The target is the Activator of Hsp90 ATPase homologue 1/2-like C-terminal domain-containing protein from Bacteria, and the binder is a nanobody. Residues are numbered sequentially along each chain.

Target sequence: MTGIYHSTFVIERIYDATPVRVFKAFSDEKAKAMWFGGPADVITSGQSFDFRIGGHETQAGLWPDGRKTEFDCLYYDIEPNQRIVYTYEMKINGERMSVSLAAIEIFAEGSKTRLKLTEQGAYFDGPDGAKGREHGTNWLMDKLGASLAAPVPA

Starting nanobody, the first parent sequence: QVQLVESGGGLVQAGGSLRLSCAASGRTFSIQLTAWFRQAPGKEREFVAAVTRRGGTNYADSVKGRFTISRDNAKNTVFLQMNSLKPEDTAVYYCAALRLDMAGSHTLATTYWGQGTQVTVSS

The two are predicted to dock like this:
């Protein structure tokens, strides 16, 4: 009934951390978990983290409000400390919500880092789905920033 | 804004059936998930069942096989068919509509609640 909605959004942030540390927030499973993981009351399963070209990152979650979420990511390009390009899909209760292509670019900005995220998506839940994705991704980039002030667990 | 009106509650004997309705109005295109919750006296509100706009479902273990959630998109209405009712199913049943702002493996939810409908199952 609803057609496929296509959109692109760009998010930029200046983080008070080095490019190496910002890249580690994506490349290291423990560092990524500090900002990307779901809250403690989500029951997770099917986790994989294979950060390499051709690798998958997957996670399924059961939320207290009845959502069953599935995230499946495939990495296409990785330049250490500089860029990450990947696709991912999102499902809720078995229904595909979107398929996306994302590119993260990391630039030195003095002693800080400028991160640019560009994401293109095909949304099966209409324009409000795309607006919601941009809002949620902005929130997630703020969580990433907050995580950079803390040491990565050993 | 989304407004939700539940109906179909009532008194029924154990083993019986009821069908609840949740009629939605307002900005319903922004809602990705509609769910039923229930709250018995002295207990916390608990999840019962959920359905996506295109029919993806999930059920609490306590109701699987007895309850069926469905939707009629033309009427903006979600239904909960409750079969084989037990006295422990007695509760106020609430419809909830969720707008989900998803990012990676995480989601942010805004929830709109109805006022509830009473279901009483006598033994």
């Amino acid at each position: 009934m609803t057609g496929i909605y296509h959109s692109t959004f760009v998010i930029e942030r200046i983080y008070d951390a080095t490019p190496v540390r910002v890249f580690k927030a994506f490349s290291d499973e423990k560092a990524k978990a500090m900002w990307f993981g779901g809250p403690a009351d989500v029951i997770t399963s099917g986790q994989s983290f294979d950060f390499r070209i051709g690798g998958h990152e997957t996670q399924a979650g059961l939320w207290p409000d009845g959502r069953k979420t599935e995230f499946d990511c495939l990495y296409y390009d990785i330049e250490p400390n500089q860029r990450i390009v990947y696709t991912y899909e999102m499902k809720i209760n078995g229904e595909r919500m979107s398929v996306s292509l994302a590119a993260i670019e990391i630039f030195a900005e003095g002693s800080k880092t400028r991160l640019k995220l560009t994401e293109q998506g095909a949304y099966f839940d209409g324009p409000d789905g795309a607006k919601g994705r941009e809002h949620g991704t902005n929130w997630l980039m703020d969580k990433l920033g907050a995580s950079l002030a803390a040491p990565v667990p050993a | 804004q989304v407004q939700l009106v539940e109906s179909g509650g009532g008194l029924v004997q154990a083993g019986g059936s009821l069908r609840l309705s949740c009629a939605a109005s307002g900005r319903t295109f922004s809602i990705q998930l509609t769910a039923w919750f229930r709250q018995a006296p002295g207990k916390e509100r608990e999840f019962v069942a959920a359905v996506t706009r295109r029919g993806g479902t999930n059920y609490a273990d306590s109701v699987k096989g007895r309850f069926t959630i469905s939707r009629d998109n033309a009427k903006n209405t979600v239904f909960l068919q409750m079969n084989s009712l037990k006295p422990e199913d007695t509760a106020v049943y609430y419809c909830a509509a969720l707008r989900l702002d998803m990012a990676g493996s995480h989601t942010l939810a805004t929830t709109y609640w109805g006022q509830g409908t009473q279901v009483t199952v006598s033994s």

Nothing here was measured in a lab: the structures are computed, and each effect is called from how a structure prediction model scores the interface.

## Round 1: G56→L and G104→R

Q: Binder residue G56, in CDR2, only grazes the target's N93 and E95. G104, in CDR3, sits lightly against the target's F36, F71, M90 and L140. What happens when leucine replaces the first and arginine the second?

A: The pair is predicted to be strongly deleterious, and the parent sequence stays as it was. The model no longer settles on a reliable placement, so there are no new contacts to read. A likely factor is the long, charged arginine arriving among mostly nonpolar target residues, though the two replacements are never tested apart.

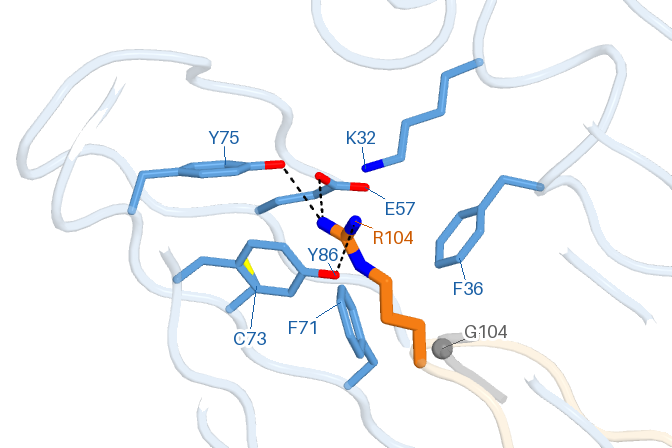
Binder replacement G104→R, old side chain in gray and new one in orange, with target residues K32, F36, E57, F71, C73, Y75 and Y86 in blue. Dashes in these pictures mark polar contacts in a single prediction; a bond that most other predictions lack is treated as absent in the text.

## Round 2: L108→Q

Q: L108, late in CDR3, rests its greasy side chain against the target's W139. Does glutamine, similar in length but polar, do as well?

A: The replacement is predicted to be neutral, and it is not carried forward. Q108 makes only light contact with W139 and H135, and neighboring H106 loses its contact with the target's G38. Perhaps the leucine contact contributes little by itself, since weakening it costs almost nothing in the prediction.

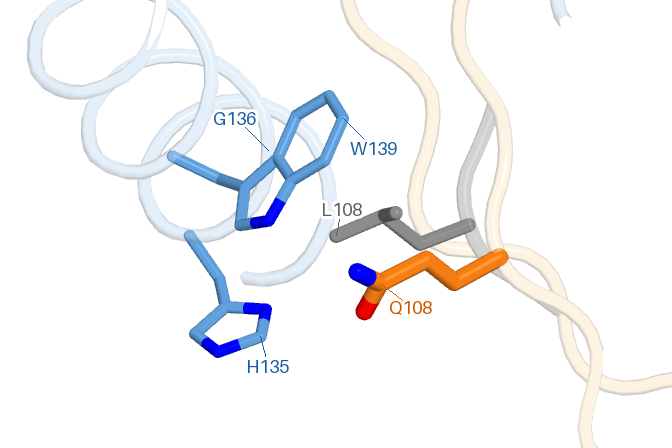
Binder replacement L108→Q beside target residues H135, G136 and W139.

## Round 3: L33→V and S105→R

Q: L33, in CDR1, lies against the target's R67. In CDR3, the S105 side chain hydrogen-bonds to the backbone of F36 and to Q59. Valine now replaces L33, and arginine replaces S105. Can the interface take both?

A: Predicted affinity decreases sharply, so the parent sequence is unchanged. Neither new residue can be given trustworthy contacts. Valine is a modest trim, while arginine swaps a small side chain for a long, charged one, so the second looks like the greater disturbance. That remains a guess, because the two come together.

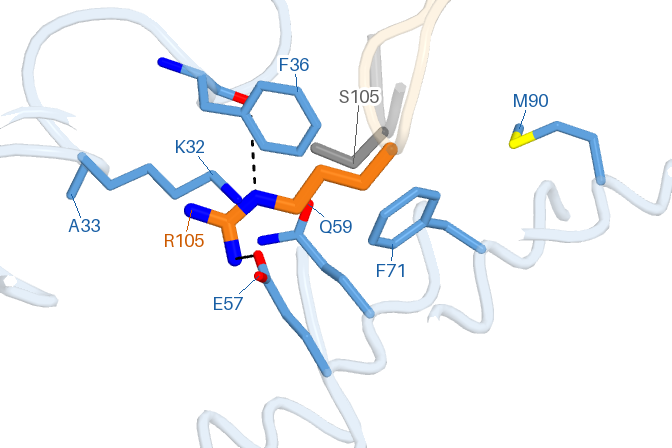
Binder replacement S105→R with target residues K32, A33, F36, E57, Q59, F71 and M90.

## Round 4: L100→V, G104→D and T107→N

Q: All three positions are in CDR3. L100 touches the target's R67, G104 skims F36, F71, M90 and L140, and T107 leans on W63 while hydrogen-bonding to R67. What do valine, aspartate and asparagine do in their places?

A: The predicted effect is strongly negative, and none of the three is kept. The modelled complex loses its dependable arrangement. Aspartate brings a negative charge to the mostly nonpolar surroundings of G104, which may be part of the problem, but the round cannot divide the blame.

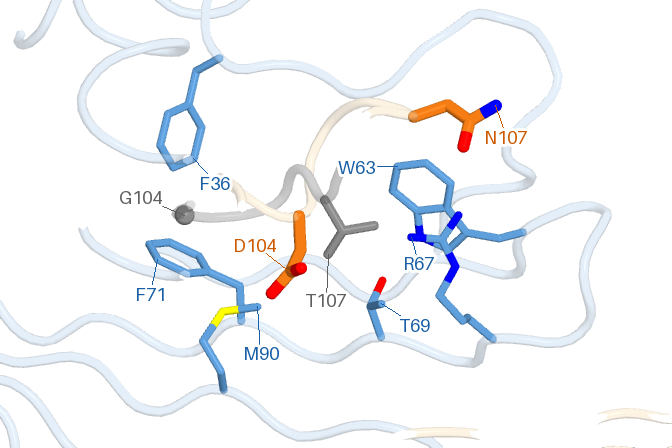
Binder replacements T107→N and G104→D, laid onto the parent's pose, with target residues F36, W63, R67, T69, F71 and M90.

## Round 5: S105→P

Q: S105 returns alone. Its side chain hydrogen-bonds to Q59 and to the backbone of F36 on the target. Proline can do neither. Is that a loss?

A: Computed binding goes up, and P105 enters the parent sequence. Proline now rests against F36 and Q59. Nearby, A103 gains contact with W139 and the backbone of T107 hydrogen-bonds to R67, while M102 gives up a backbone hydrogen bond to R133 and T107 leaves W63. A compact, nonpolar, rigid residue probably suits the spot beside F36 better than a small polar one.

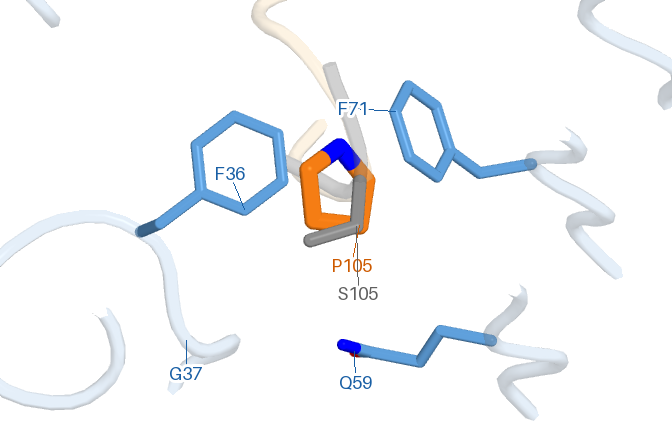
Binder replacement S105→P with target residues F36, G37, Q59 and F71.

## Round 6: A103→H

Q: A103, in CDR3, nestles against the target's G136, W139 and L140. Could histidine, with its larger aromatic ring, make more of this place?

A: It is predicted to be damaging, and alanine stays. H103 still meets G136 and W139 but loses L140. The likely reason is size and polarity: a bulky, polar ring takes the place of a small nonpolar side chain.

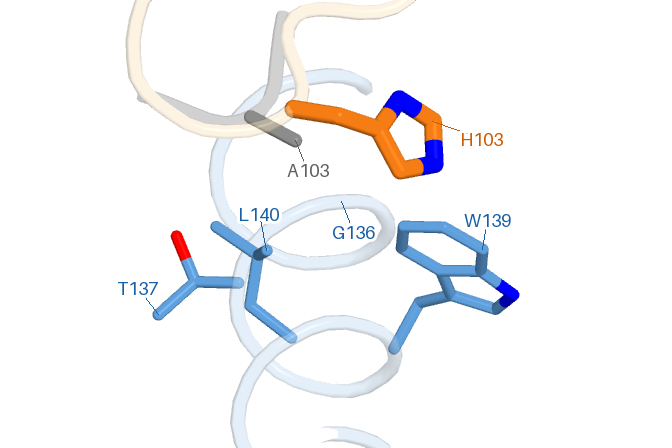
Binder replacement A103→H with target residues G136, T137, W139 and L140.

## Round 7: N58→Y and A109→V

Q: N58, in CDR2, uses its side chain to hydrogen-bond to K68 and to the backbone of G66, and it also lies against K68. A109, at the end of CDR3, just brushes R67. Tyrosine replaces the first and valine the second. Does the added bulk help?

A: Predicted affinity decreases by a large margin, and the parent sequence stands. No reliable contacts remain to compare. Tyrosine is much larger than asparagine and lacks its amide, so it may not preserve those hydrogen bonds. Valine's share is unknown.

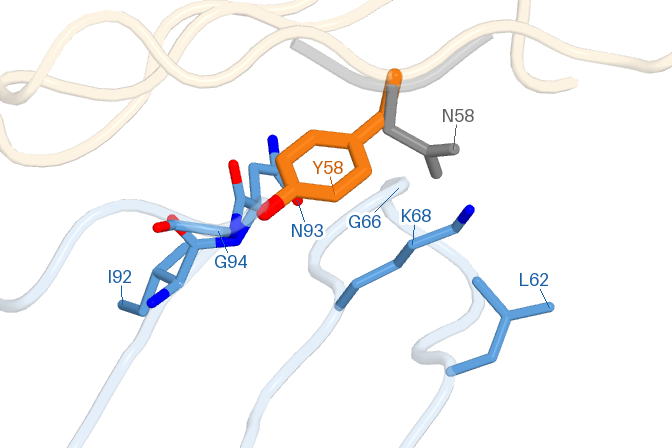
Binder replacement N58→Y, laid onto the parent's pose, with target residues L62, G66, K68, I92, N93 and G94.

## Round 8: R54→I, G104→R and L108→F

Q: R54, in CDR2, forms a salt bridge with the target's E95, touches F124 and hydrogen-bonds to the backbone of R96. Its own backbone also bonds to E95. Isoleucine replaces it, arginine replaces G104 beside F36, F71, M90 and L140, and phenylalanine replaces L108 against W139. What is the combined effect?

A: Together they are predicted to be highly damaging, and all three are dropped. The model finds no binding arrangement it can stand behind. Isoleucine has no charge to pair with E95, which is a plausible part of the cost, but the three effects cannot be separated.

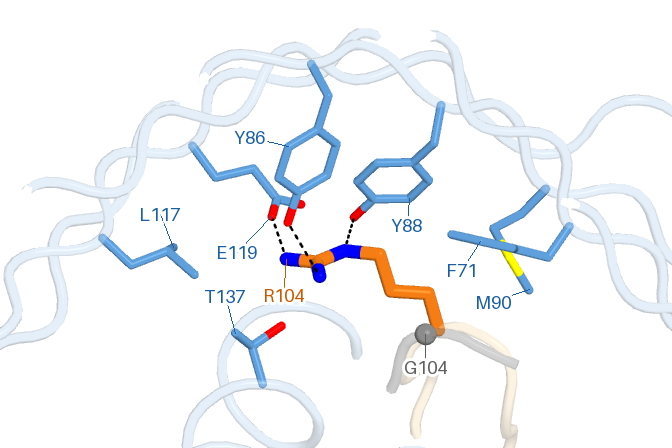
Binder replacement G104→R with target residues F71, Y86, Y88, M90, L117, E119 and T137.

## Round 9: L98→D, P105→S and H106→S

Q: These are CDR3 positions again. L98 sits against the target's D65, and P105 against F36 and Q59. H106 touches G37, G38, P39 and W139, and its side chain hydrogen-bonds to the backbone of G37. How do one aspartate and two serines fare?

A: Computed binding goes down steeply, and the parent sequence is kept. The interface is no longer predicted with any certainty. One plain concern is D98, which would put a negative charge near the target's negative D65. The serines may contribute too.

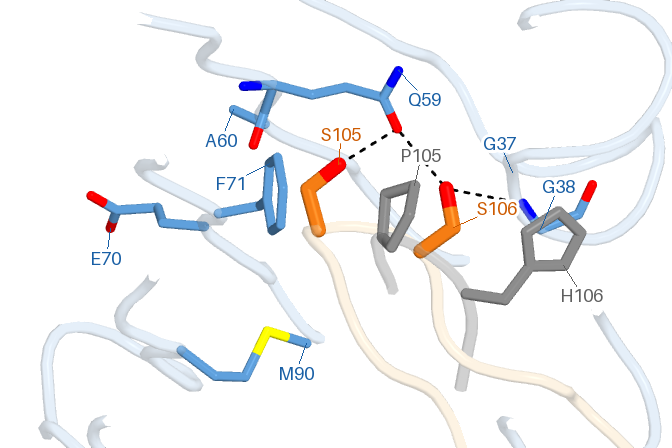
Binder replacements H106→S and P105→S with target residues G37, G38, Q59, A60, E70, F71 and M90.

## Round 10: H106→Q and T107→G

Q: H106 has the contacts just described, and T107 hydrogen-bonds to R67 through both side chain and backbone. Glutamine now replaces the histidine, and glycine the threonine. What becomes of this stretch?

A: The pair is predicted to be advantageous, and both replacements join the parent sequence. The Q106 side chain hydrogen-bonds to the backbones of W35 and G37 and lies against F36, G37, W139 and L140. G107 merely skims W63 and W139. M102 shifts too, leaving I92 and M97 for R67 and regaining its backbone hydrogen bond to R133. Glutamine's flexible amide may be what suits the exposed backbone groups, though glycine's part is not isolated.

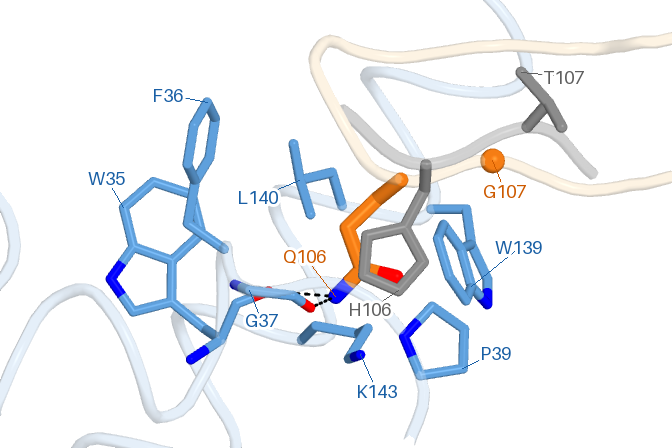
Binder replacements H106→Q and T107→G with target residues W35, F36, G37, P39, W139, L140 and K143.

## Round 11: L100→G and D101→P

Q: L100 touches the target's R67. Next to it, D101 contacts G132 and H135 and hydrogen-bonds to H135. Glycine and proline take their places. Can the loop spare those side chains?

A: The predicted effect is severely negative, and neither is adopted. No credible set of contacts survives. Glycine removes the leucine side chain and proline cannot replace aspartate's acidic group, so both may hurt, in unknown proportion.

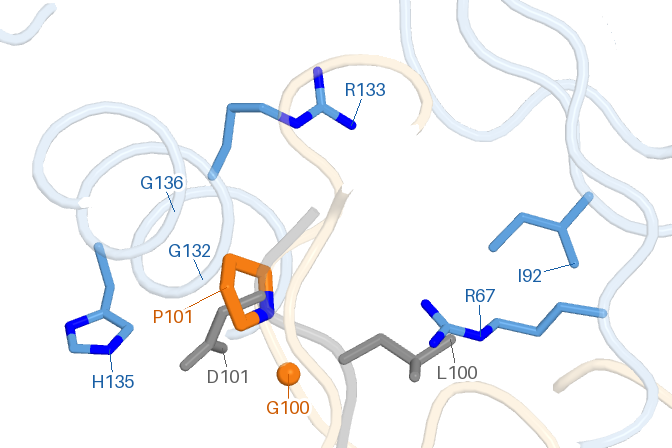
Binder replacements D101→P and L100→G with target residues R67, I92, G132, R133, H135 and G136.

## Round 12: D101→S, P105→R and L108→T

Q: D101 still bonds to H135, P105 lies against F36, Q59 and F71, and L108 meets W139. Serine, arginine and threonine replace them. Is this gentler set accepted?

A: It is predicted to be deleterious, and the parent sequence does not change. S101 keeps G132 but loses H135. R105 gains a hydrogen bond to Q59 yet leaves F71, T108 trades W139 for a slight touch on R67, and Q106 loses its bond to the W35 backbone. The lost contact with H135 is one likely cost among several.

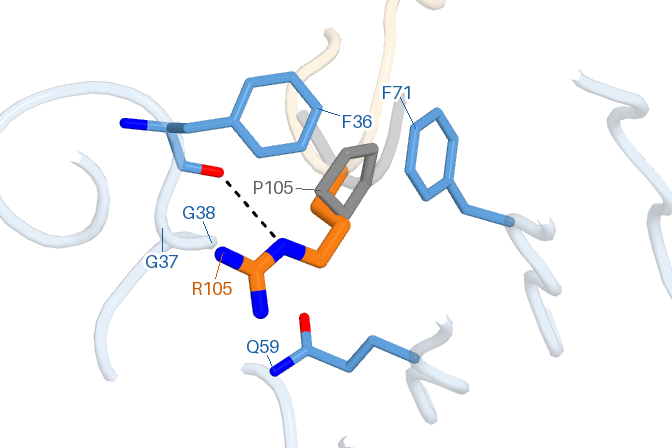
Binder replacement P105→R with target residues F36, G37, G38, Q59 and F71.

## Round 13: S30→N, R54→M and P105→T

Q: S30, in CDR1, lightly meets the target's D128. R54 holds its salt bridge with E95, and P105 its place by F36, Q59 and F71. What follows from asparagine, methionine and threonine?

A: Predicted affinity decreases, and all three are set aside. N30 sits more firmly against D128, and T105 hydrogen-bonds to Q59 and the F36 backbone. M54 still touches E95 and F124 but loses the salt bridge and hydrogen bonds, and T52 loses its own bond to E95. Uncharged methionine cannot pair with E95, which may outweigh the gains.

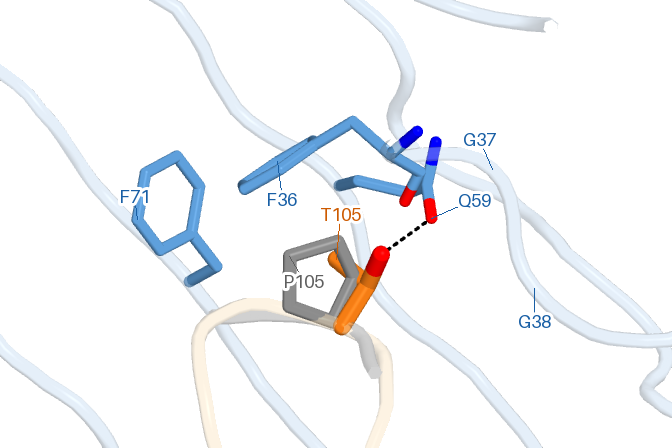
Binder replacement P105→T with target residues F36, G37, G38, Q59 and F71.

## Round 14: P105→Y

Q: P105 touches F36, Q59 and F71. Tyrosine, tested alone, offers a big aromatic ring and a hydroxyl. Is there more to gain here?

A: Computed binding goes down, so proline remains. Yet Y105 keeps all three contacts, adds T58, and hydrogen-bonds to E57 and the T58 backbone, while Q106 loses F36. The contact list alone does not explain the drop; tyrosine's bulk may carry a cost that it doesn't show.

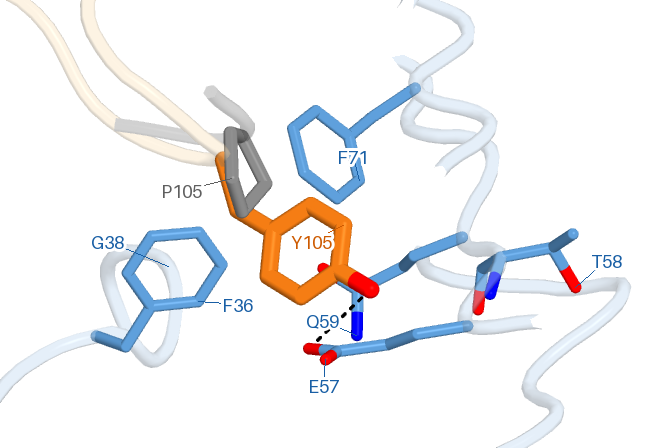
Binder replacement P105→Y with target residues F36, E57, T58, Q59, F71 and G38.

## Round 15: F29→S, S30→I and R99→K

Q: F29 and S30, neighbors in CDR1, both face the target's D128, the first closely and the second lightly. R99, in CDR3, has no steady target contact. Serine, isoleucine and lysine replace them. Does the CDR1 edge improve?

A: The predicted effect is positive, and all three enter the parent sequence. S29 hydrogen-bonds to D128, I30 rests against it, and the binder's unchanged R27 now forms a salt bridge with it. Polar and positive partners plausibly suit this acidic residue better than phenylalanine does. K99 still has no steady contact, and its effect is not isolated.

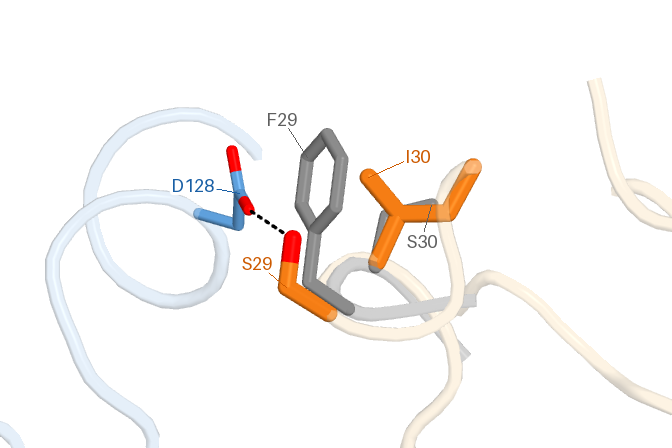
Binder replacements F29→S and S30→I around target residue D128.

## The final design

The sequence from round 15 is the overall best, and its computed binding is far better than the starting design's. It carries F29→S, S30→I, R99→K, S105→P, H106→Q and T107→G.

Final sequence: QVQLVESGGGLVQAGGSLRLSCAASGRTSIIQLTAWFRQAPGKEREFVAAVTRRGGTNYADSVKGRFTISRDNAKNTVFLQMNSLKPEDTAVYYCAALKLDMAGPQGLATTYWGQGTQVTVSS

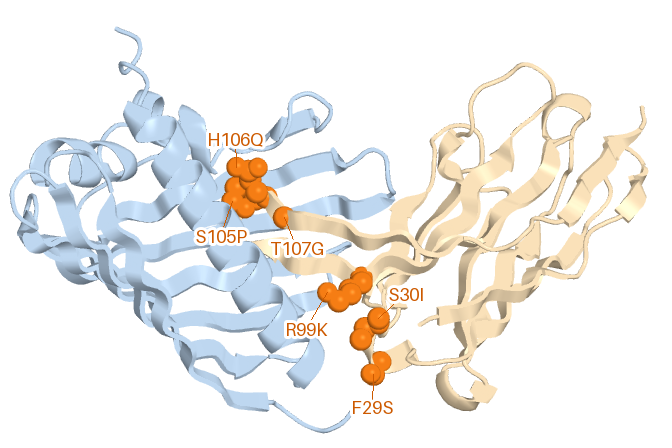
The whole final complex, target in pale blue and binder in pale orange, with the side chains that differ from the start as orange spheres.

## What this target wants from a binder

The predictions favor a CDR3 that is compact and mostly nonpolar where it meets the target's F36, F71 and W139. At 105, proline beats serine and tyrosine in direct tests, and arginine and threonine appear only in losing sets, so extra hydrogen bonds there are no guarantee of gain. At 103, small alanine is favored over histidine. Glycine at 104 looks worth keeping: arginine and aspartate appear there only in sets that fail badly.

Position 106 appears to want a side chain that can hydrogen-bond to the target backbone at W35 and G37. Glutamine does this in a winning pair, shared with glycine at 107. D101 is best left to partner H135, and L98 and L100 kept nonpolar, though their replacements were never tested singly. L108 is more forgiving, since glutamine alone is neutral.

In CDR2, R54 matches the acidic E95, and both sets that remove its charge lose. N58 is a sensible residue to keep. In CDR1, the predictions favor polar or positive groups near D128, supplied by S29 and R27, with I30 alongside. What to avoid, then, is charge among the nonpolar residues around G104, a negative charge beside D65, and bulk where a small side chain already fits.